# Substitutions in a minibinder against HrpV

The target is HrpV, a negative regulator of hrp expression from Pseudomonas.

Target sequence: MEAASDVYLKRQMLIDNLVSGGCAHQQLCQGVTFGSCEAGTRKGITLQIASMALQSGQLERVLERRFEQALAFDGCYIYLDKQGSLIIWHALPTERQSLDNILSRMLSLANLQALDLLVTR

Starting binder sequence: GEKIEKIRSFIRRQKRVVEENKDDPKKFRKEMKKIADEVKDLAEETDDIDVYILYQLSFAALVFFSESGDISKAIKYWERYVKEFERFLDQ

A model of the two together, with the target as the first chain:
């Protein structure tokens, strides 16, 4: 387990990389990763949950939460990639100060708030 | 362009499925799954986020229908998400 100060530094480095437009990557725990690499038409942030890290019923719960709380999670999109990973995607905001909130909302949508307490501190 | 017209064509097909099968849950599931499979293949071929988000429209409707057995709930969810997605495409 990383020290709390190291977690905060990694989060700030992720945010710095996202702002600079480069490839960004932060593994939060085994099978759970923030990323941003543009190979498509839009720049965005991904929260990737590898298929081996998915809990039974997690996909269904994430989709239902997104729909039932649409205002809270506006801008978040959910899909499965080729490997069966659950992806939550959000477009890069125009303002840097929005990034921390967006990352927290992505974790909340996935019911991974425990990882946010470690990341935001 | 051609991508946006293809996406809108899929949305029109989804809309037809909803309108024609709101009283036929078995056919609704079958037709919406057919569309979802086609969009998923296109998403994997193109690796395009807009197409992956389009996939979510059919996919979410199918998941909600499977969980609730309520075709009206699935249609309501699809209708809201289509509106959100069309706004996203206009950006």
């Amino acid at each position: 387990m990383e020290a709390a100060s190291d977690v905060y530094l990694k989060r700030q480095m992720l945010i710095d990389n996202l702002v600079s437009g480069g490839c960004a990557h932060q593994q939060l725990c085994q099978g759970v990763t923030f990323g941003s690499c543009e190979a498509g038409t839009r720049k965005g942030i991904t929260l990737q949950i590898a298929s081996m890290a998915l809990q039974s019923g997690q996909l269904e719960r994430v989709l239902e939460r997104r729909f039932e709380q649409a205002l809270a999670f506006d801008g978040c999109y959910i899909y499965l990639d080729k490997q069966g990973s659950l992806i939550i995607w959000h477009a890069l905001p125009t303002e840097r100060q929005s990034l921390d909130n967006i990352l927290s909302r992505m974790l909340s949508l996935a019911n991974l708030q425990a990882l946010d307490l470690l990341v935001t501190r | 362009g051609e991508k946006i017209e293809k996406i809108r064509s899929f949305i029109r097909r989804q809309k037809r499925v909803v309108e024609e099968n709101k009283d036929d849950p078995k056919k609704f599931r079958k037709e919406m799954k057919k569309i979802a499979d086609e969009v998923k293949d296109l998403a994997e071929e193109t690796d395009d986020i807009d197409v992956y988000i389009l996939y979510q429209l059919s996919f979410a409707a199918l998941v909600f229908f499977s969980e609730s057995g309520d075709i009206s709930k699935a249609i309501k969810y699809w209708e809201r998400y289509v509106k959100e997605f069309e706004r996203f495409l206009d950006q």

Every structure and binding outcome here is a computed prediction, and none has been measured.

## I53N

Q: Each variant is compared with its parent, the best design so far, which at first is the starting binder. Ile53, in the binder's third helix, rests against the target's Tyr77. What's the likely effect of I53N?

A: Likely a large loss in binding. Asn53 finds no steady contact, and the binder shifts on the target. It picks up contacts with target Glu60 and Glu68, but loses the Asp50 salt bridge to target Arg42 and the Glu44 hydrogen bond to target Lys82. A polar amide is probably a poor replacement for hydrocarbon against an aromatic ring. The parent stays.

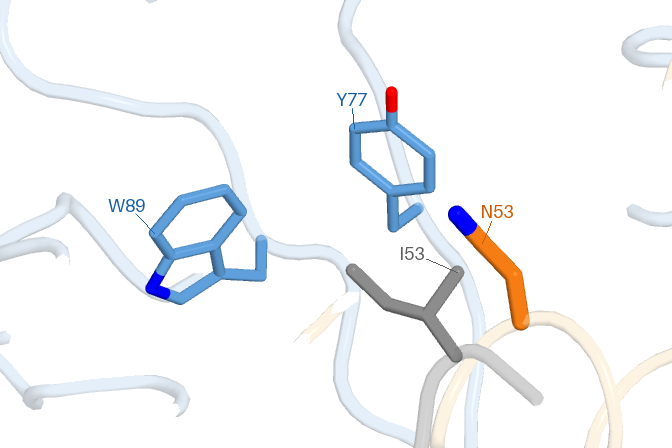
I53N is shown near target Tyr77 and Trp89, with the old side chain gray, the new one orange and target residues blue. The close-ups each come from a single predicted structure, whose polar contacts are dashed; the discussion ignores those that don't recur across predictions.

## R80F

Q: Arg80, in the binder's fourth helix, lies against target Phe67 and hydrogen-bonds to its backbone. Imagine a binder that differs from the parent only by R80F. How would its predicted affinity compare?

A: It is predicted to be higher. Phe80 gives up the hydrogen bond but spreads across target Arg66, Phe67 and Ala70. Elsewhere, binder Tyr81 reaches target Leu63 and binder Ile53 reaches target Tyr79, while Glu44 lets go of target Lys82. A broad nonpolar ring seems to suit this helical patch better than a flexible, charged chain. R80F is carried forward.

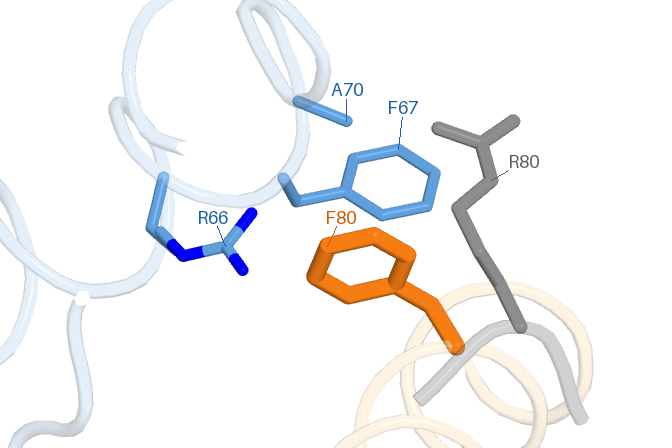
R80F is shown with target Arg66, Phe67 and Ala70.

## Y77M

Q: The binder has its own Tyr77, in the fourth helix, which leans on target Phe67. Is the Y77M variant a predicted improvement or a regression?

A: A predicted improvement. Met77 keeps the contact with Phe67 and adds target Leu63 and Glu64, while binder Lys73 forms a salt bridge with Glu64. Methionine's flexibility may let it settle along the target helix where a rigid ring cannot. Y77M joins R80F in the parent.

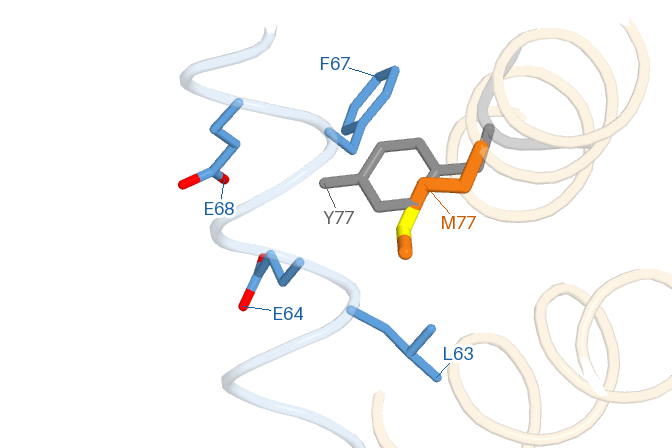
Y77M is shown with target Leu63, Glu64, Phe67 and Glu68.

## Q56K

Q: Gln56, in the binder's third helix, sits against Tyr79 on a target strand. What's the computed verdict on Q56K?

A: Unfavorable, with weaker binding predicted. Lys56 holds no steady contact. Nearby, binder Tyr52 loses target Tyr79 and Asp81, and binder Ile53 loses target Tyr77. A positive charge is probably hard to accommodate beside this largely nonpolar strand, where a neutral amide fits. Gln56 is kept.

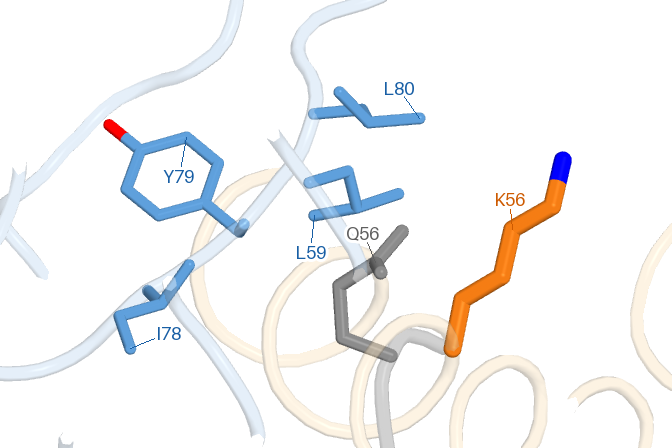
Q56K is shown with target Leu59, Ile78, Tyr79 and Leu80.

## F59W

Q: Phe59, also in the binder's third helix, touches target Leu59. What's the likely effect of F59W?

A: Likely no real change in binding. Trp59 meets the same leucine and gains no other partner. The site appears to have room for a larger ring without rewarding it, so the parent keeps Phe59.

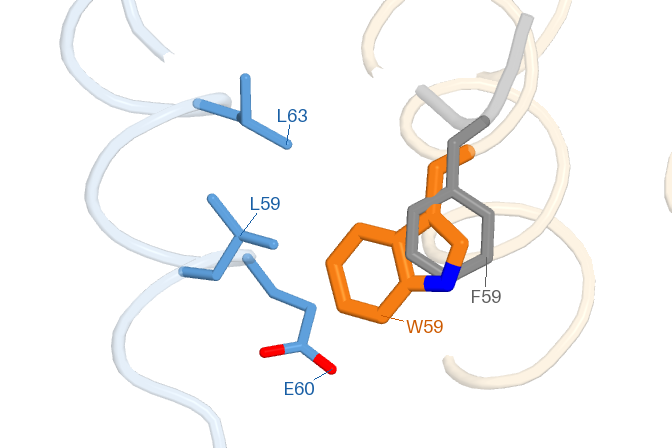
F59W is shown with target Leu59, Glu60 and Leu63.

## D47M

Q: Asp47, in a binder loop, forms a salt bridge with target Lys82. Suppose D47M is the only difference from the parent. How would the predicted affinity compare?

A: It is predicted to be lower. Met47 cannot pair with the lysine's charge and finds no other steady partner. Binder Gln56 also loses target Tyr79, and binder Glu84 loses a backbone hydrogen bond with target Tyr77. The missing salt bridge may explain the result, though the loop could also depend on aspartate for its shape. Asp47 stays.

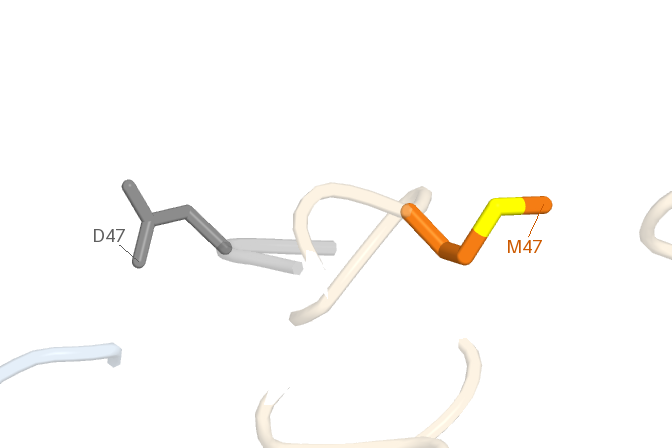
D47M is shown with the old binder laid onto the new pose, and no target residue is close enough to be drawn.

## F80L

Q: Binder Phe80 covers target Arg66, Phe67 and Ala70. In predicted binding, is F80L an improvement or a regression?

A: A large predicted regression. Leu80 reaches only Phe67. Binder Met77 also loses target Leu63 and binder Ile53 loses target Tyr79, although new contacts form with target Lys82 and Ile78. Being hydrophobic is apparently not enough here, and the patch seems to need the reach and flat face of a ring. Phe80 remains.

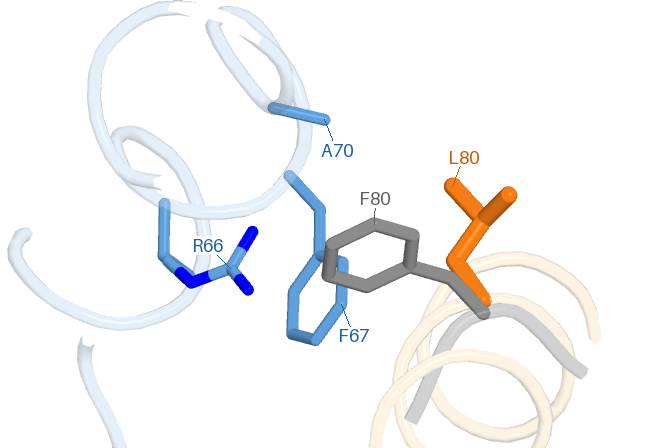
F80L is shown with target Arg66, Phe67 and Ala70.

## F88Q

Q: Phe88, near the end of the binder's fourth helix, nestles among target Ala39, Arg42, Tyr77 and Trp89, and makes a backbone hydrogen bond with Arg42. What's the computed verdict on F88Q?

A: Strongly unfavorable, with much weaker binding predicted. Gln88 hydrogen-bonds to Arg42 and Tyr77 and still lies against Tyr77, but its packing with Ala39, Arg42 and Trp89 is gone. The polar bonds probably do not repay the cost of removing water from an amide and giving up nonpolar contact. The substitution is dropped.

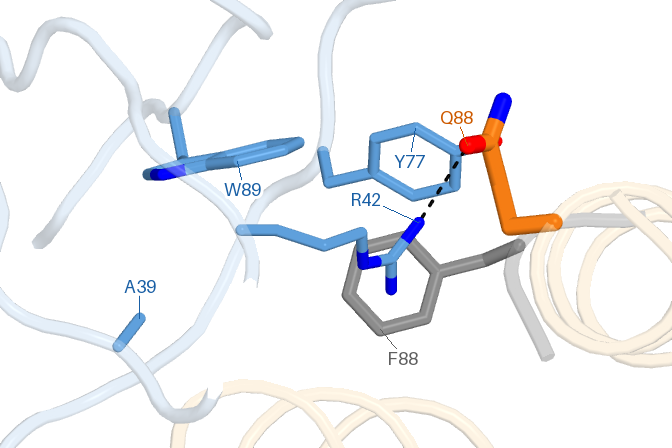
F88Q is shown with target Ala39, Arg42, Tyr77 and Trp89.

## F88A

Q: The parent still has Phe88 in the pocket formed by target Ala39, Arg42, Tyr77 and Trp89. What's the likely effect of F88A?

A: Likely a loss in binding, though a smaller one than with glutamine. Ala88 touches only Tyr77, and the backbone hydrogen bond with Arg42 disappears. A methyl group presumably leaves the pocket underfilled, but at least brings no polar group into it. The parent is unchanged.

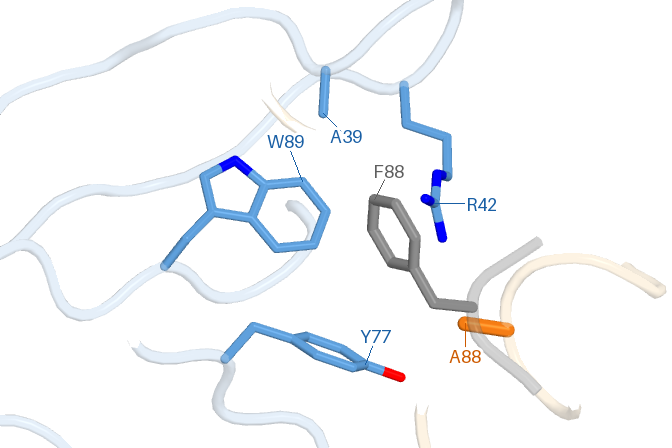
F88A is shown with target Ala39, Arg42, Tyr77 and Trp89.

## F88L

Q: Start again from binder Phe88, set against target Ala39, Arg42, Tyr77 and Trp89. Imagine changing it by F88L. How would the predicted affinity compare?

A: It is predicted to be higher. Leu88 gives up Ala39 but keeps its hold on Arg42, Tyr77 and Trp89, including the backbone hydrogen bond. The pocket seems to want nonpolar bulk without needing a ring. Leucine may fit more comfortably, although the contacts alone do not explain its advantage. F88L joins R80F and Y77M in the parent.

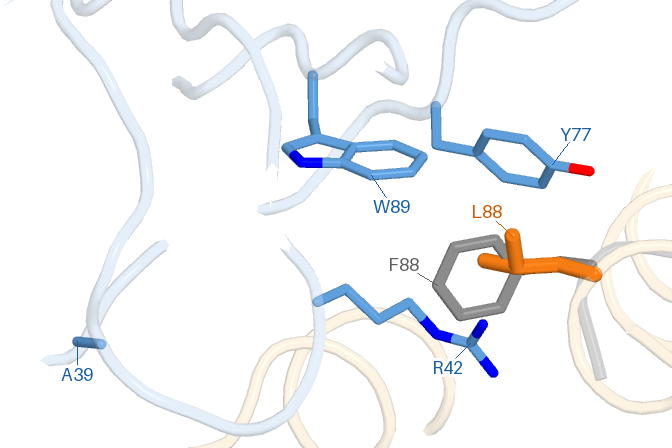
F88L is shown with target Ala39, Arg42, Tyr77 and Trp89.

## Y52K

Q: Tyr52, in the binder's third helix, lies across target Tyr79, Asp81 and Lys82. Is Y52K predicted to be an improvement or a regression?

A: A predicted regression. Lys52 keeps only Tyr79 and makes no salt bridge with Asp81, while neighboring binder Ile53 loses its own contact with Tyr79. A thin chain probably covers this surface less well than a ring, and its charge may be unwelcome near Lys82. Tyr52 is kept.

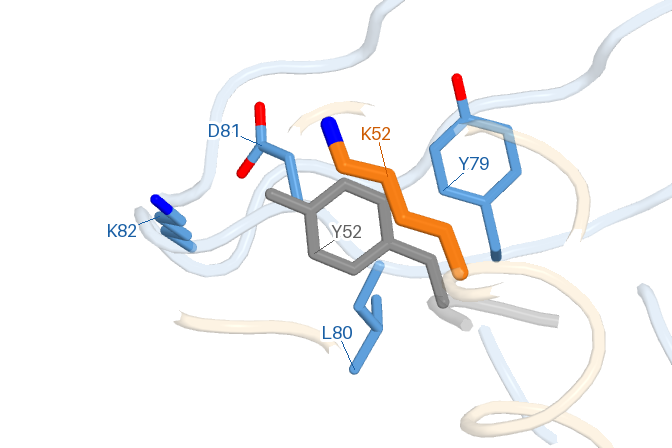
Y52K is shown with target Tyr79, Leu80, Asp81 and Lys82.

## F80R

Q: Binder Phe80 still spans target Arg66, Phe67 and Ala70. F80R restores the starting residue in a parent that now carries Met77 and Leu88. What's the computed verdict?

A: Strongly unfavorable, with much weaker binding predicted. Arg80 regains the hydrogen bond to the Phe67 backbone, but its only packing partner is Ala70. Contacts also rearrange along the binder's third helix. Taken with the leucine variant, this suggests that aromatic coverage of the patch matters more than either a hydrogen bond or nonpolar character alone. Phe80 stays.

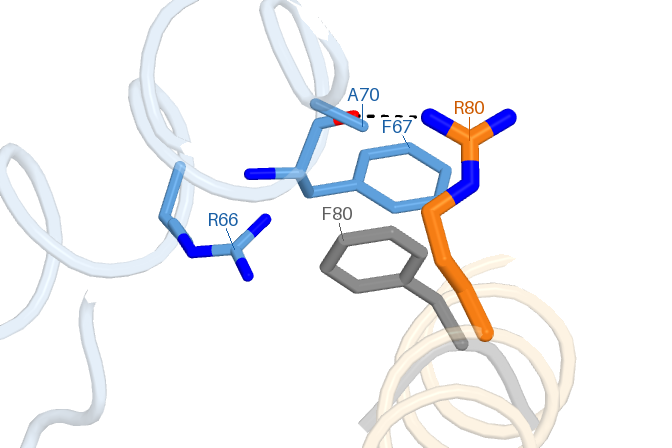
F80R is shown with target Arg66, Phe67 and Ala70.

## K76R

Q: Lys76, in the binder's fourth helix, only grazes target Phe67. What's the likely effect of K76R?

A: Likely no real change in binding. Arg76 brushes Phe67 just as lightly. Exchanging one long, positive side chain for another at the rim probably alters little that the target encounters. The parent keeps Lys76.

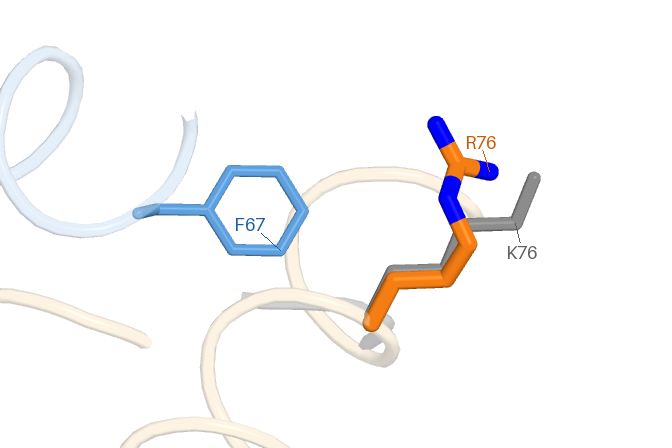
K76R is shown with target Phe67.

## K40S

Q: Lys40, in the binder's second helix, has no lasting contact with the target. Picture a binder that differs only by K40S. How would its predicted affinity compare?

A: It is predicted to be roughly unchanged. Ser40 has no steady partner either, so the position seems to lie outside the binding surface. The substitution is not carried forward.

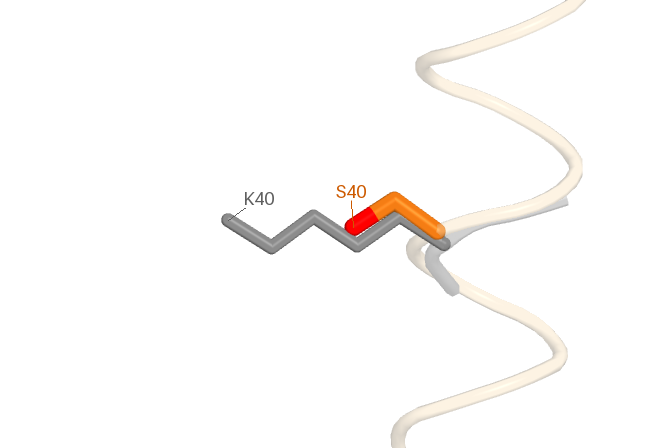
K40S is shown with no target residue close enough to be drawn.

## E67D

Q: Glu67, in the binder's third helix, touches target Glu60, bringing like charges close together. In predicted binding, is E67D an improvement or a regression?

A: Neither, as it is predicted to perform on par. The shorter Asp67 withdraws from steady contact with the target. Reduced repulsion may offset the lost packing, or both may be minor. Glu67 remains.

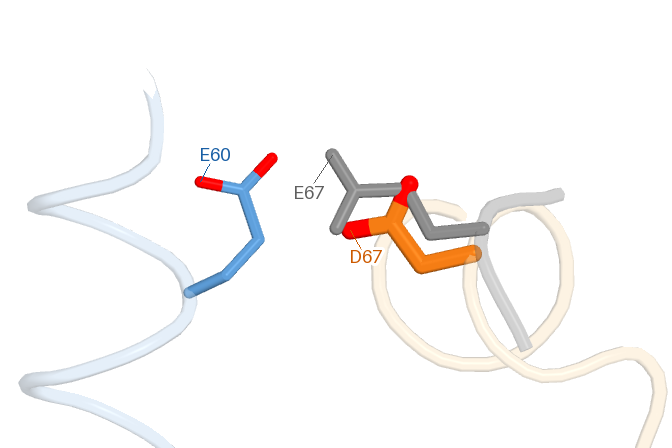
E67D is shown with target Glu60.

## L88T

Q: Binder Leu88 fits against target Arg42, Tyr77 and Trp89, with a backbone hydrogen bond to Arg42. What's the computed verdict on L88T?

A: Strongly unfavorable, with much weaker binding predicted. Thr88 still touches Arg42 but loses both aromatic partners and the hydrogen bond, and binder Tyr52 loses target Lys82. Threonine is short and polar, so it probably combines the drawbacks of alanine and glutamine. Its branching near the backbone is also less suited to a helix. Leu88 is kept.

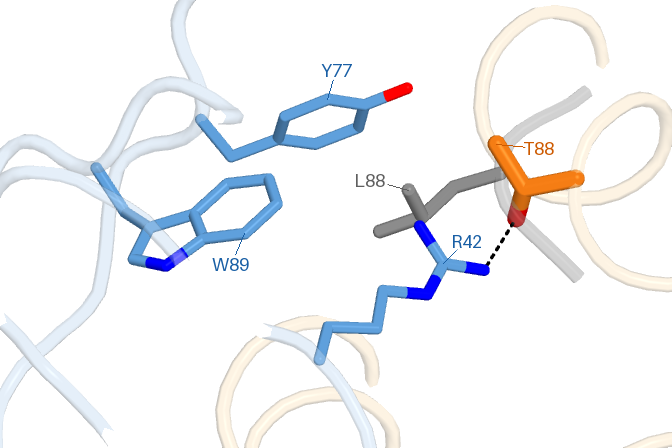
L88T is shown with target Arg42, Tyr77 and Trp89.

## Y81M

Q: Tyr81, in the binder's fourth helix, reaches target Leu63, Arg66 and Ile78, and hydrogen-bonds to the Leu63 backbone. What's the likely effect of Y81M?

A: Likely a large loss in binding. Met81 makes only a glancing contact with Leu63. Tyrosine appears to link the target's helix and strand with its ring while anchoring itself through its hydroxyl, and methionine does neither. This variant cannot tell us which feature matters more. Tyr81 stays.

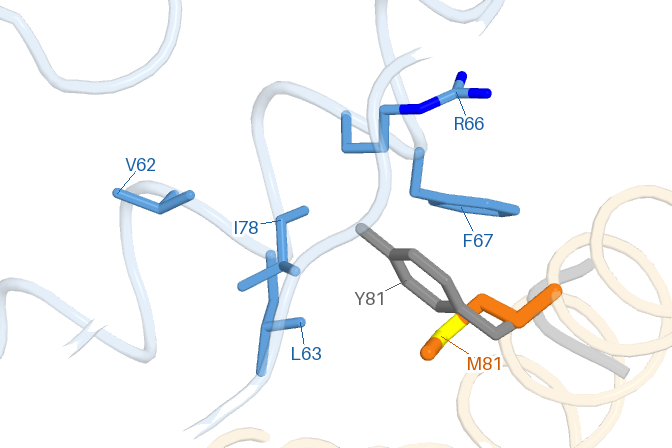
Y81M is shown with target Val62, Leu63, Arg66, Phe67 and Ile78.

## The resulting design

The best design carries R80F, Y77M and F88L. It is predicted to bind far better than the starting binder, and its interface is modelled with confidence.

Final binder sequence: GEKIEKIRSFIRRQKRVVEENKDDPKKFRKEMKKIADEVKDLAEETDDIDVYILYQLSFAALVFFSESGDISKAIKMWEFYVKEFERLLDQ

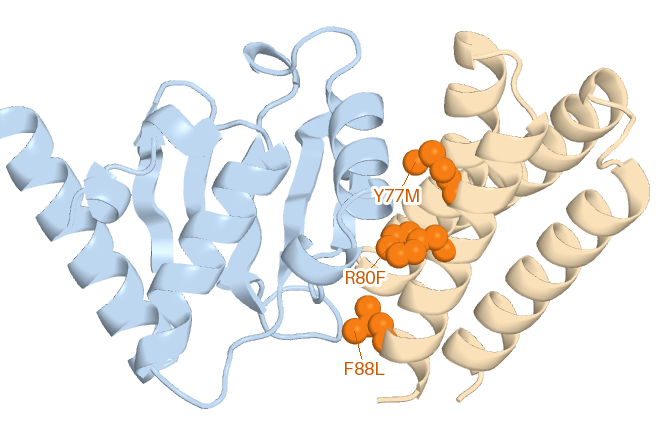
The whole final complex is shown with the target pale blue, the binder pale orange and the side chains that differ from the start as orange spheres.

## What HrpV wants from a binder

Along the target helix bearing Leu63, Arg66, Phe67 and Ala70, the predictions favor broad packing from the binder's fourth helix. That means a flexible methionine at binder position 77, phenylalanine at 80 rather than leucine or arginine, and tyrosine at 81, with its ring and its hydrogen bond. In the pocket formed by target Arg42, Tyr77 and Trp89, they favor a sizeable nonpolar side chain at binder position 88, with leucine ahead of phenylalanine. Small or polar residues there weaken predicted binding.

Against the target strand bearing Tyr77 and Tyr79, the predictions favor aromatic Tyr52, hydrophobic Ile53 and neutral Gln56 on the binder. They argue against lysine at 52 or 56 and asparagine at 53. They also favor aspartate over methionine at binder loop position 47, although its salt bridge is not among the final modelled contacts.

Salt bridges surround this core in the final model, joining binder Asp50, Lys73, Glu84 and Arg87 to target Arg42, Glu64, Arg66 and Asp74 respectively, but no variant tests them directly. The substitutions tried at binder positions 40, 59, 67 and 76 make little predicted difference. Overall, the predictions favor side chains shaped to cover the target's nonpolar surfaces, and they disfavor trading that coverage for a charge or a hydrogen bond.